Designing a Minibinder Against TsaE

The target is the tRNA threonylcarbamoyladenosine biosynthesis protein TsaE from Alphaproteobacteria.

Target sequence: MSDDPHSFRFHLPDPAATDMFARRVATLLGPADCILLAGPIGAGKTHFARAAIRALTHDAQEVPSPTYTLMQGYDAGDRTIWHMDLYRLGEPEELMELGLDTALEDAITLIEWPERLGSLTPARHMAITLAQSGEGREAVVQLVGGDWKRMSEGLS

Starting binder sequence: MKESYRKALMIQIEYLMKKAKERGDSEKNKKYYKALSKLLKAVEKGNVPEGINKIINIFFRLIL

Folding the sequences together gives this model.
Amino acid sequence: MSDDPHSFRFHLPDPAATDMFARRVATLLGPADCILLAGPIGAGKTHFARAAIRALTHDAQEVPSPTYTLMQGYDAGDRTIWHMDLYRLGEPEELMELGLDTALEDAITLIEWPERLGSLTPARHMAITLAQSGEGREAVVQLVGGDWKRMSEGLS
Amino acid sequence: MKESYRKALMIQIEYLMKKAKERGDSEKNKKYYKALSKLLKAVEKGNVPEGINKIINIFFRLIL
Repeated sequence: MSDDPHSFRFHLPDPAATDMFARRVATLLGPADCILLAGPIGAGKTHFARAAIRALTHDAQEVPSPTYTLMQGYDAGDRTIWHMDLYRLGEPEELMELGLDTALEDAITLIEWPERLGSLTPARHMAITLAQSGEGREAVVQLVGGDWKRMSEGLS
Repeated sequence: MKESYRKALMIQIEYLMKKAKERGDSEKNKKYYKALSKLLKAVEKGNVPEGINKIINIFFRLIL
């Protein structure tokens, strides 16, 4: 018997569907869960991340469009959220200067362009791969590593 | 305000101050550094201005 990752597939016909999906995921996140957001440019990664942050903060904070931003923190009351966009990451050492180890221990992390993490990729994470699908998006979820029972049940 | 959030804000501001210094000693970069230093001190005291995330995002755009 093995601990296979859980896999889910969702069709998101329009931006409102992405918003609803992000809210659903947000309500299921534990206090230090990590989401890795993959997919090509224009796949909806930033839209998903911003919607999840709005849900977690109950719209109490502005969630600016991230241009050239490597990292942004948000106050969600009982937890903290870090939104990271690694597209412009220089050397991996910058991740430690940006407090990646602290964020992974203490906060919900939403990481766009997670390929840039390399060996720093957390062993336990929720991977969401977004892609264009007709006029909408397709989201493939992989629950990697340890205990994901709450998320798996909530997405079923 | 949760301590981990205050810590995250301070990390962001300190990173931006470092990057402003690395850009050189122009009057513009000195002004960025000075404004960020004032912001850091306020955050250290728990005085987080409204719109802090927008302010930080603007500095990321200006410096990086």

All structures and binding effects here are computed rather than measured, and would need confirming by experiment.

1. The first variant changes N to D at binder position 57, in helix 3. The modelled interaction is about as strong as that of the starting design, which remains the template, the best design so far. The template has no reliable placement on the target. D57 rests against target Y68 and hydrogen bonds to the backbone of Y68 and T69, but these contacts bring no clear gain.

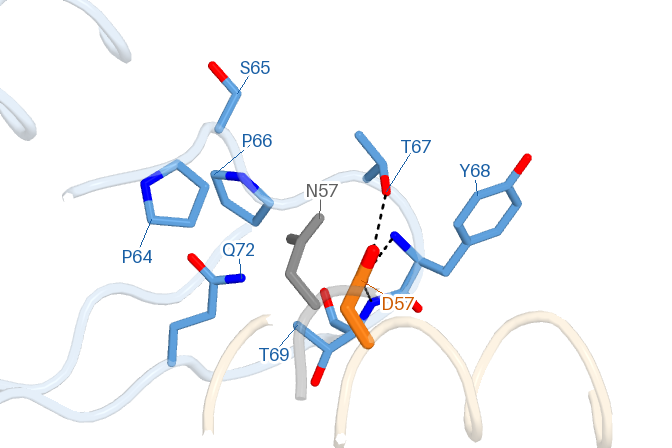
N to D at position 57 near target T67, Y68 and T69, with the old side chain gray, the new one orange and target residues blue. Here and below, any dashes link polar atoms that lie close in one sampled model; the text follows the consensus of the predictions, so the two can differ.

2. With K to H at position 2, in the binder's opening loop, the modelled interaction is essentially unchanged. H2 lies along target G77, D78 and R79 and hydrogen bonds to the D78 backbone. The template offers no dependable contacts for comparison, and it stays.

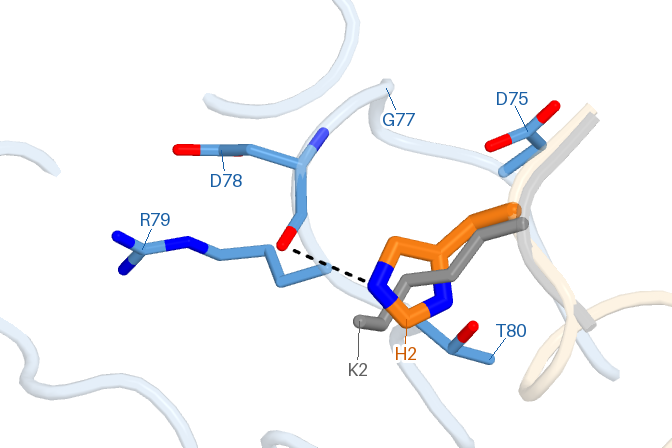
K to H at position 2, with target G77, D78 and R79.

3. Substituting K to H at position 19, in helix 1, makes no appreciable difference to the modelled interaction. Neither design can be placed with confidence, so contacts tell us nothing here. The template is retained.

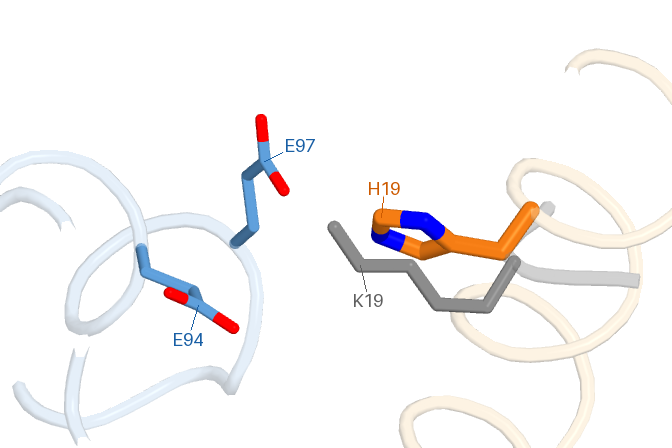
K to H at position 19, with target E94 and E97.

4. This variant combines I to K at position 11, N to D at position 57 and R to H at position 61. The modelled interaction gets stronger, and the variant becomes the template. In helix 1, K11 lies against target L98 and G99 and forms a salt bridge with D101. In helix 3, D57 again hydrogen bonds to the backbone of target Y68 and T69, while H61 touches and hydrogen bonds to Y68. Since D57 alone made no difference, at least one other substitution is probably needed, though their shares cannot be separated.

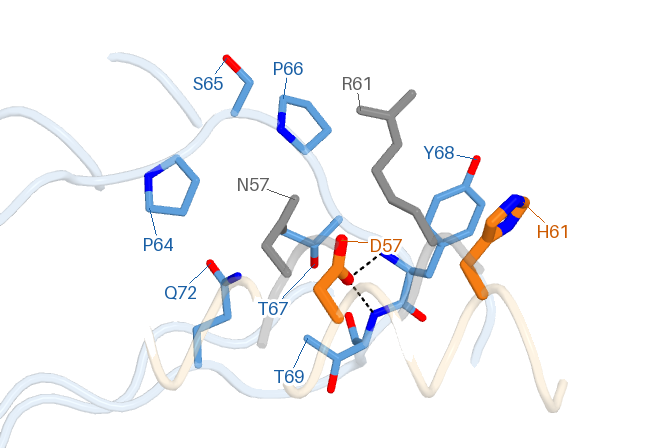
N to D at position 57 and R to H at position 61, with target T67, Y68 and T69.

5. The substitution K to R at position 2 leaves the modelled interaction level, and K2 stays. Both residues contact target D78 and R79 and form a salt bridge with D106. R2 moves its backbone hydrogen bond from D106 to D78 and also reaches T80. Elsewhere, binder Q12 meets target W82 and binder M1 leaves target D75. Either positive side chain seems to suit this acidic neighborhood.

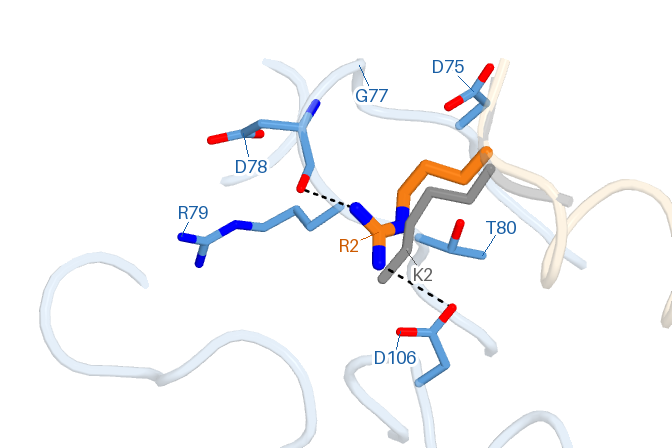
K to R at position 2, with target D78, R79, T80 and D106.

6. After A to V at position 8, in helix 1, the modelled interaction gets much stronger. A8 touches only target W82, whereas V8 also reaches T102 and A103. The branched hydrocarbon probably fills space that alanine's methyl group leaves open, burying more nonpolar surface. The gain comes even though binder Q12 loses a hydrogen bond to target T69. This variant is the new template.

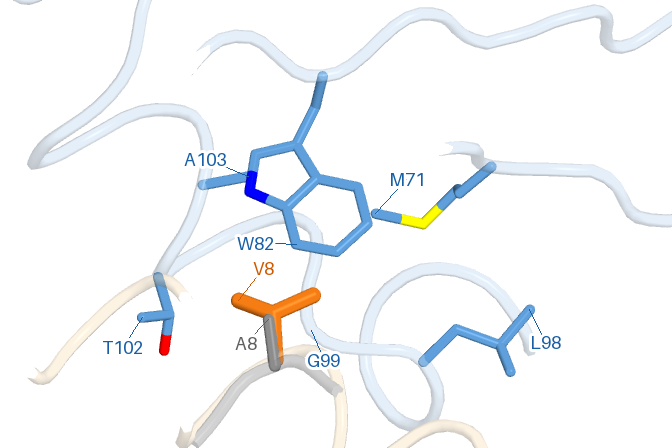
A to V at position 8, with target W82, T102 and A103.

7. The next variant has L to I at position 9, and the modelled interaction holds steady. Both side chains lean on target W82, suggesting that this contact is indifferent to where the chain branches. The template keeps L9.

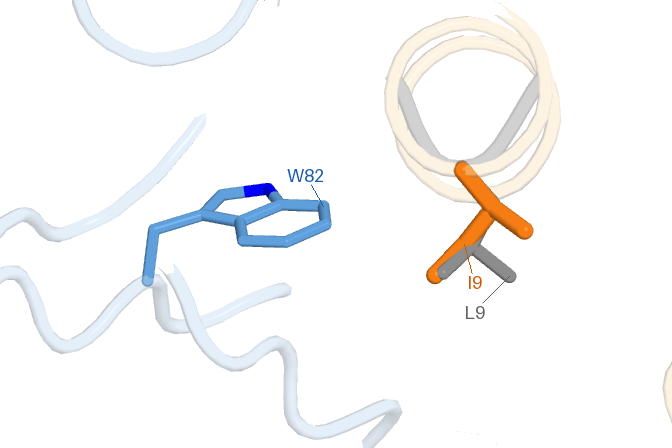
L to I at position 9, with target W82.

8. With L to Y at position 9, the modelled interaction is again about the same. Y9 keeps the contact with target W82 and adds a hydrogen bond to the G73 backbone. Binder Y5 trades target W82 for Y74, and binder K11 gains target G99. The ring fits, but these exchanges may cancel out, and L9 remains.

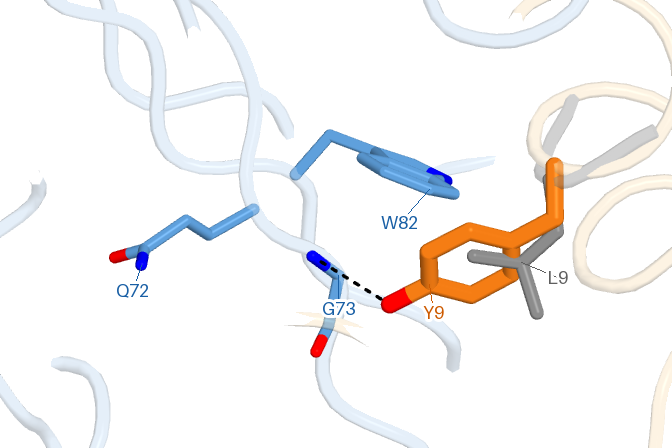
L to Y at position 9, with target Q72, G73 and W82.

9. Changing V to I at position 8 has no clear effect on the modelled interaction. I8 meets the same target residues as V8: W82, T102 and A103. Binder Y5, K11 and Q12 gain contacts with target Y74, G99 and T69, respectively, while K11 loses its salt bridge to target D101. Valine appears large enough for this site, and it stays.

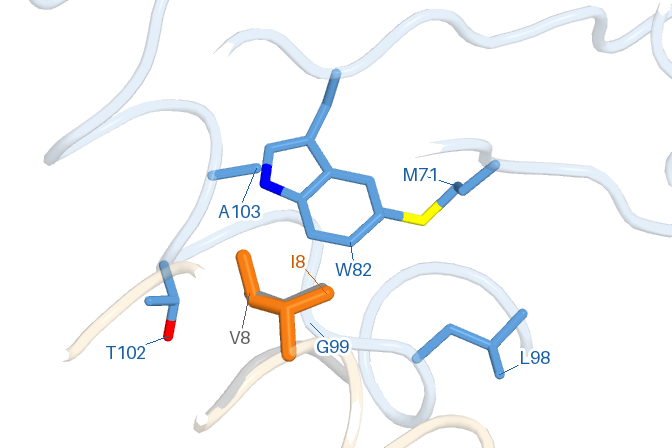
V to I at position 8, with target W82, T102 and A103.

10. The substitution I to L at position 56, in helix 3, makes the modelled interaction stronger, and L56 enters the template. I56 only grazes target T69, and L56 has no lasting target contact, so the contacts do not explain the gain. Leucine generally favors helices more than isoleucine does and might steady helix 3, but that is conjecture.

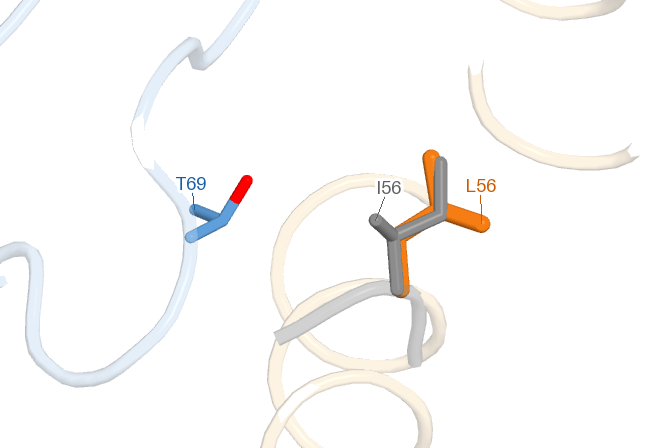
I to L at position 56, with target T69.

11. With K to E at position 38, in helix 2, the modelled interaction shows no real change. Neither residue keeps in contact with the target, which probably explains why reversing the charge matters so little. K38 is retained.

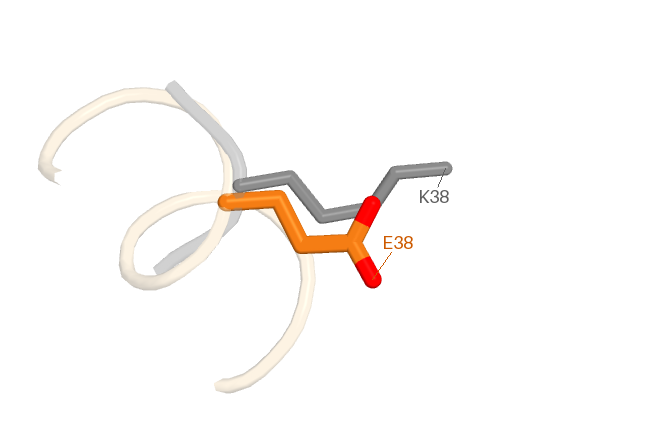
K to E at position 38, with no target residue close enough to draw.

12. The modelled interaction is also about the same after K to E at position 28. This helix 2 position makes no sustained target contact with either residue. Binder Y15 loses its hydrogen bond to target E94, at no evident cost. The template stays.

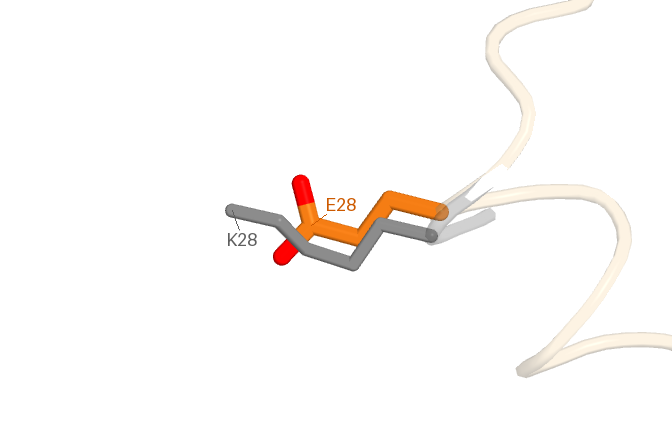
K to E at position 28, with no target residue close enough to draw.

13. This variant combines Y to W at position 5, Y to E at position 15 and H to M at position 61. The modelled interaction gets much weaker, and the binder can no longer be placed reliably. In the template, Y5 lies across target G73, D75, T80 and W82, Y15 covers E94, E97 and L98, and H61 touches Y68. Tryptophan may crowd the first site, and glutamate may be repelled at the acidic second, but no single substitution can be blamed. None is kept.

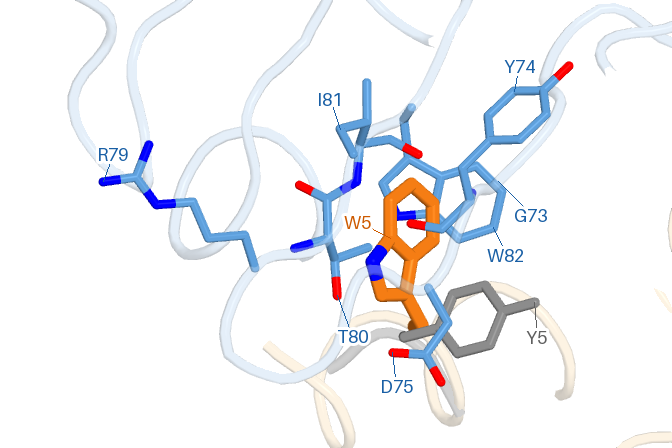
Y to W at position 5, with the variant laid onto the template's pose beside target G73, D75, T80 and W82.

14. Together, S to I at position 4, V to P at position 8 and F to L at position 60 leave the modelled interaction far weaker, with no dependable binding pose. In the template, S4 hydrogen bonds to target D106, V8 sits among W82, T102 and A103, and F60 contacts Y68, T69 and L98. Isoleucine cannot supply serine's side-chain hydrogen bond, and proline could distort helix 1. The effects are not separable, and the template stays.

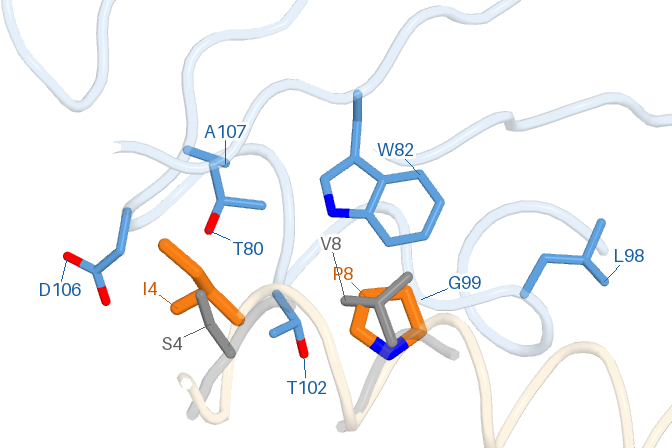
V to P at position 8 and S to I at position 4, with target W82, T102 and D106.

15. The substitution Y to F at position 15 leaves the modelled interaction much as it was. F15 still covers target E94, E97 and L98 but lacks the hydroxyl that hydrogen bonds to E94. As in variant 12, that bond seems dispensable, suggesting that the ring is the useful part. Y15 remains.

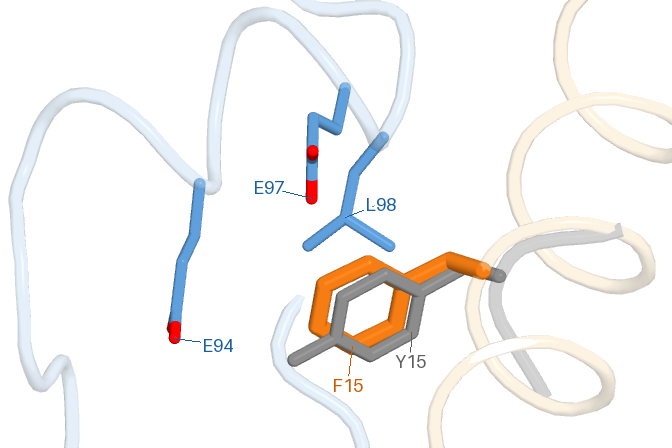
Y to F at position 15, with target E94, E97 and L98.

16. The next variant carries Q to M at position 12, Y to N at position 15 and N to H at position 53. Its modelled interaction is much weaker, so the template stays. Q12 touches target L98, and M12 adds T69 and W82. H53, in helix 3, keeps N53's contact with target Q72 and hydrogen bond to the G73 backbone, and presses against G73 and W82. N15 hydrogen bonds to target E97 but rests only on L98, and binder L9 loses target W82. Removing the ring at 15 or crowding W82 could each be responsible.

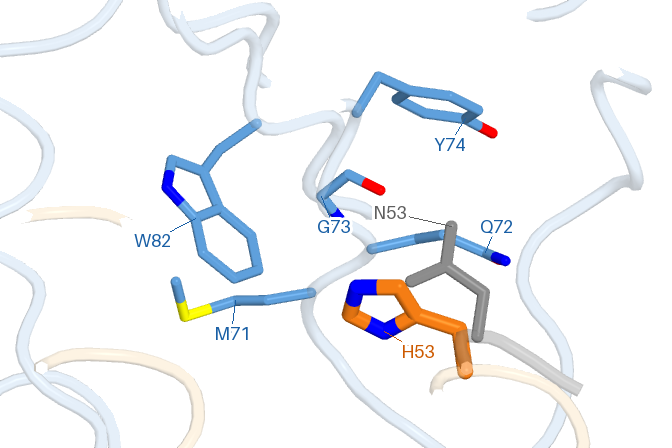
N to H at position 53, with target Q72, G73 and W82.

17. With F to H at position 60, the modelled interaction barely moves. H60 keeps the contacts with target Y68 and T69, gives up L98 and hydrogen bonds to the Y68 backbone. The new polar contact may offset the lost nonpolar one. F60 is retained.

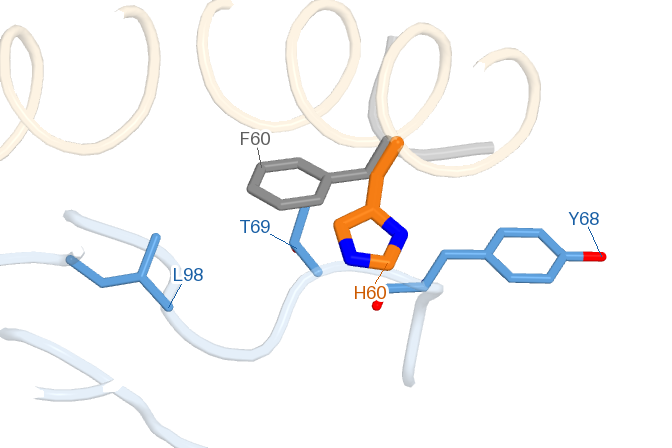
F to H at position 60, with target Y68, T69 and L98.

18. The substitution S to P at position 4, early in helix 1, makes the modelled interaction far weaker. P4 still touches target D106 but, lacking both a hydroxyl and a backbone NH, no longer hydrogen bonds to it. Binder M1 also loses target D75, and binder K2 loses target R79 and its hydrogen bond to the D106 backbone. The rigid proline probably shifts the whole N-terminal segment. S4 stays.

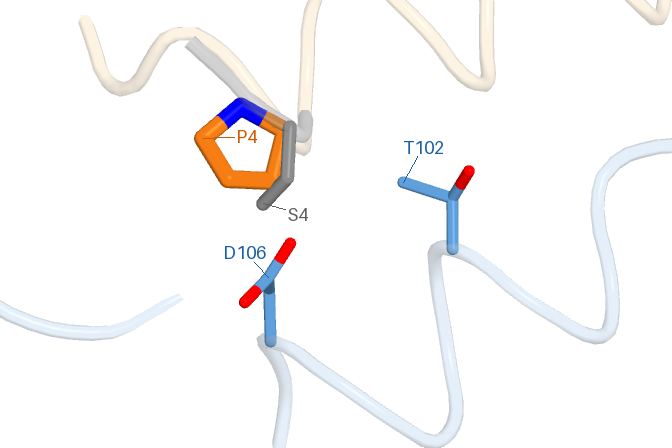
S to P at position 4, with target T102 and D106.

19. This variant combines K to A at position 2, K to L at position 18 and F to L at position 60. The modelled interaction gets much weaker, and the template stays. A2 loses the salt bridge to target D106 and only brushes T80. L18, in helix 1, loses the salt bridge to target E97, and L60 keeps Y68 and T69 but not L98. Binder D57 gains a hydrogen bond to target T69, but binder S4 loses its bond to target D106, and binder M1 and Y15 lose target D75 and E97, respectively. Removing positive charge beside acidic target residues is a plausible cause, though it is not tested separately.

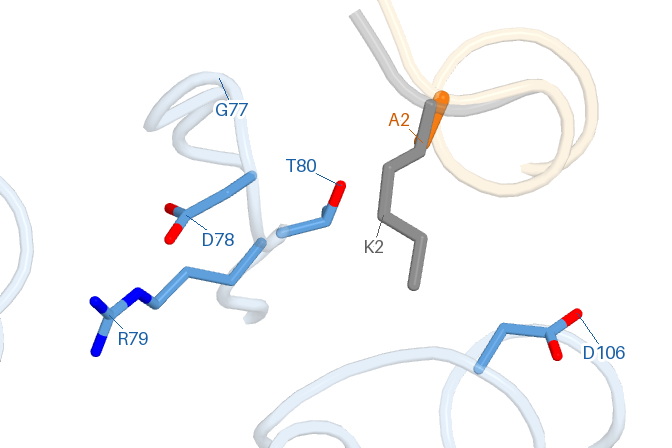
K to A at position 2, with target D78, R79, T80 and D106.

The best design overall is variant 10, which carries A to V at position 8, I to K at position 11, I to L at position 56, N to D at position 57 and R to H at position 61. Its modelled interaction is far stronger than the starting design's, and its interface is predicted with confidence.

Final binder sequence: MKESYRKVLMKQIEYLMKKAKERGDSEKNKKYYKALSKLLKAVEKGNVPEGINKILDIFFHLIL

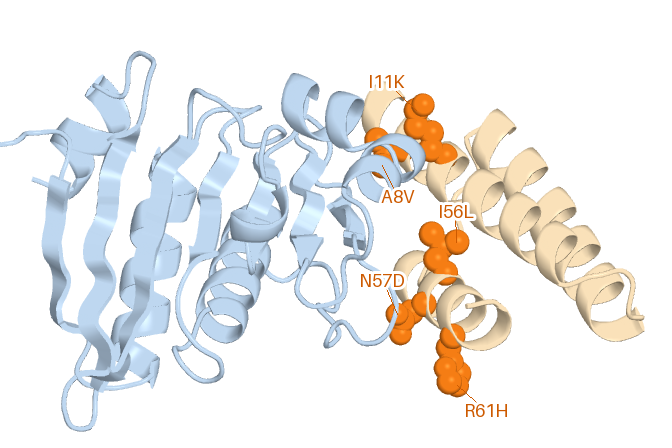
The final complex, with the target pale blue, the binder pale orange and side chains that differ from the start as orange spheres.

Against this target, the predictions favor a binder whose helix 1 brings nonpolar side chains to target W82 and L98. The clearest preference is at binder position 8, where valine or isoleucine fits among target W82, T102 and A103. Binder Y5 and L9 also meet W82, with isoleucine or tyrosine tolerated at 9. Binder K11 and Q12 touch target L98, and either tyrosine or phenylalanine serves at 15.

Around this patch, the predictions favor partners for the target's acidic residues: lysine or arginine at binder position 2 and serine at 4 for D106, and probably lysine at 18 for E97. In helix 3, the favored design sets N53 against target Q72 and G73, and D57, F60 and H61 around the target's T67 to T69 loop. Histidine also serves at 60, and leucine is preferred to isoleucine at 56 for unclear reasons. Charge reversal at helix 2 positions 28 and 38 matters little.

The predictions argue against proline at binder position 4 and against shrinking position 8 to alanine. On the less certain evidence of combined substitutions, they also discourage proline at 8, losing the ring at 15 and removing the positive charges at 2 and 18.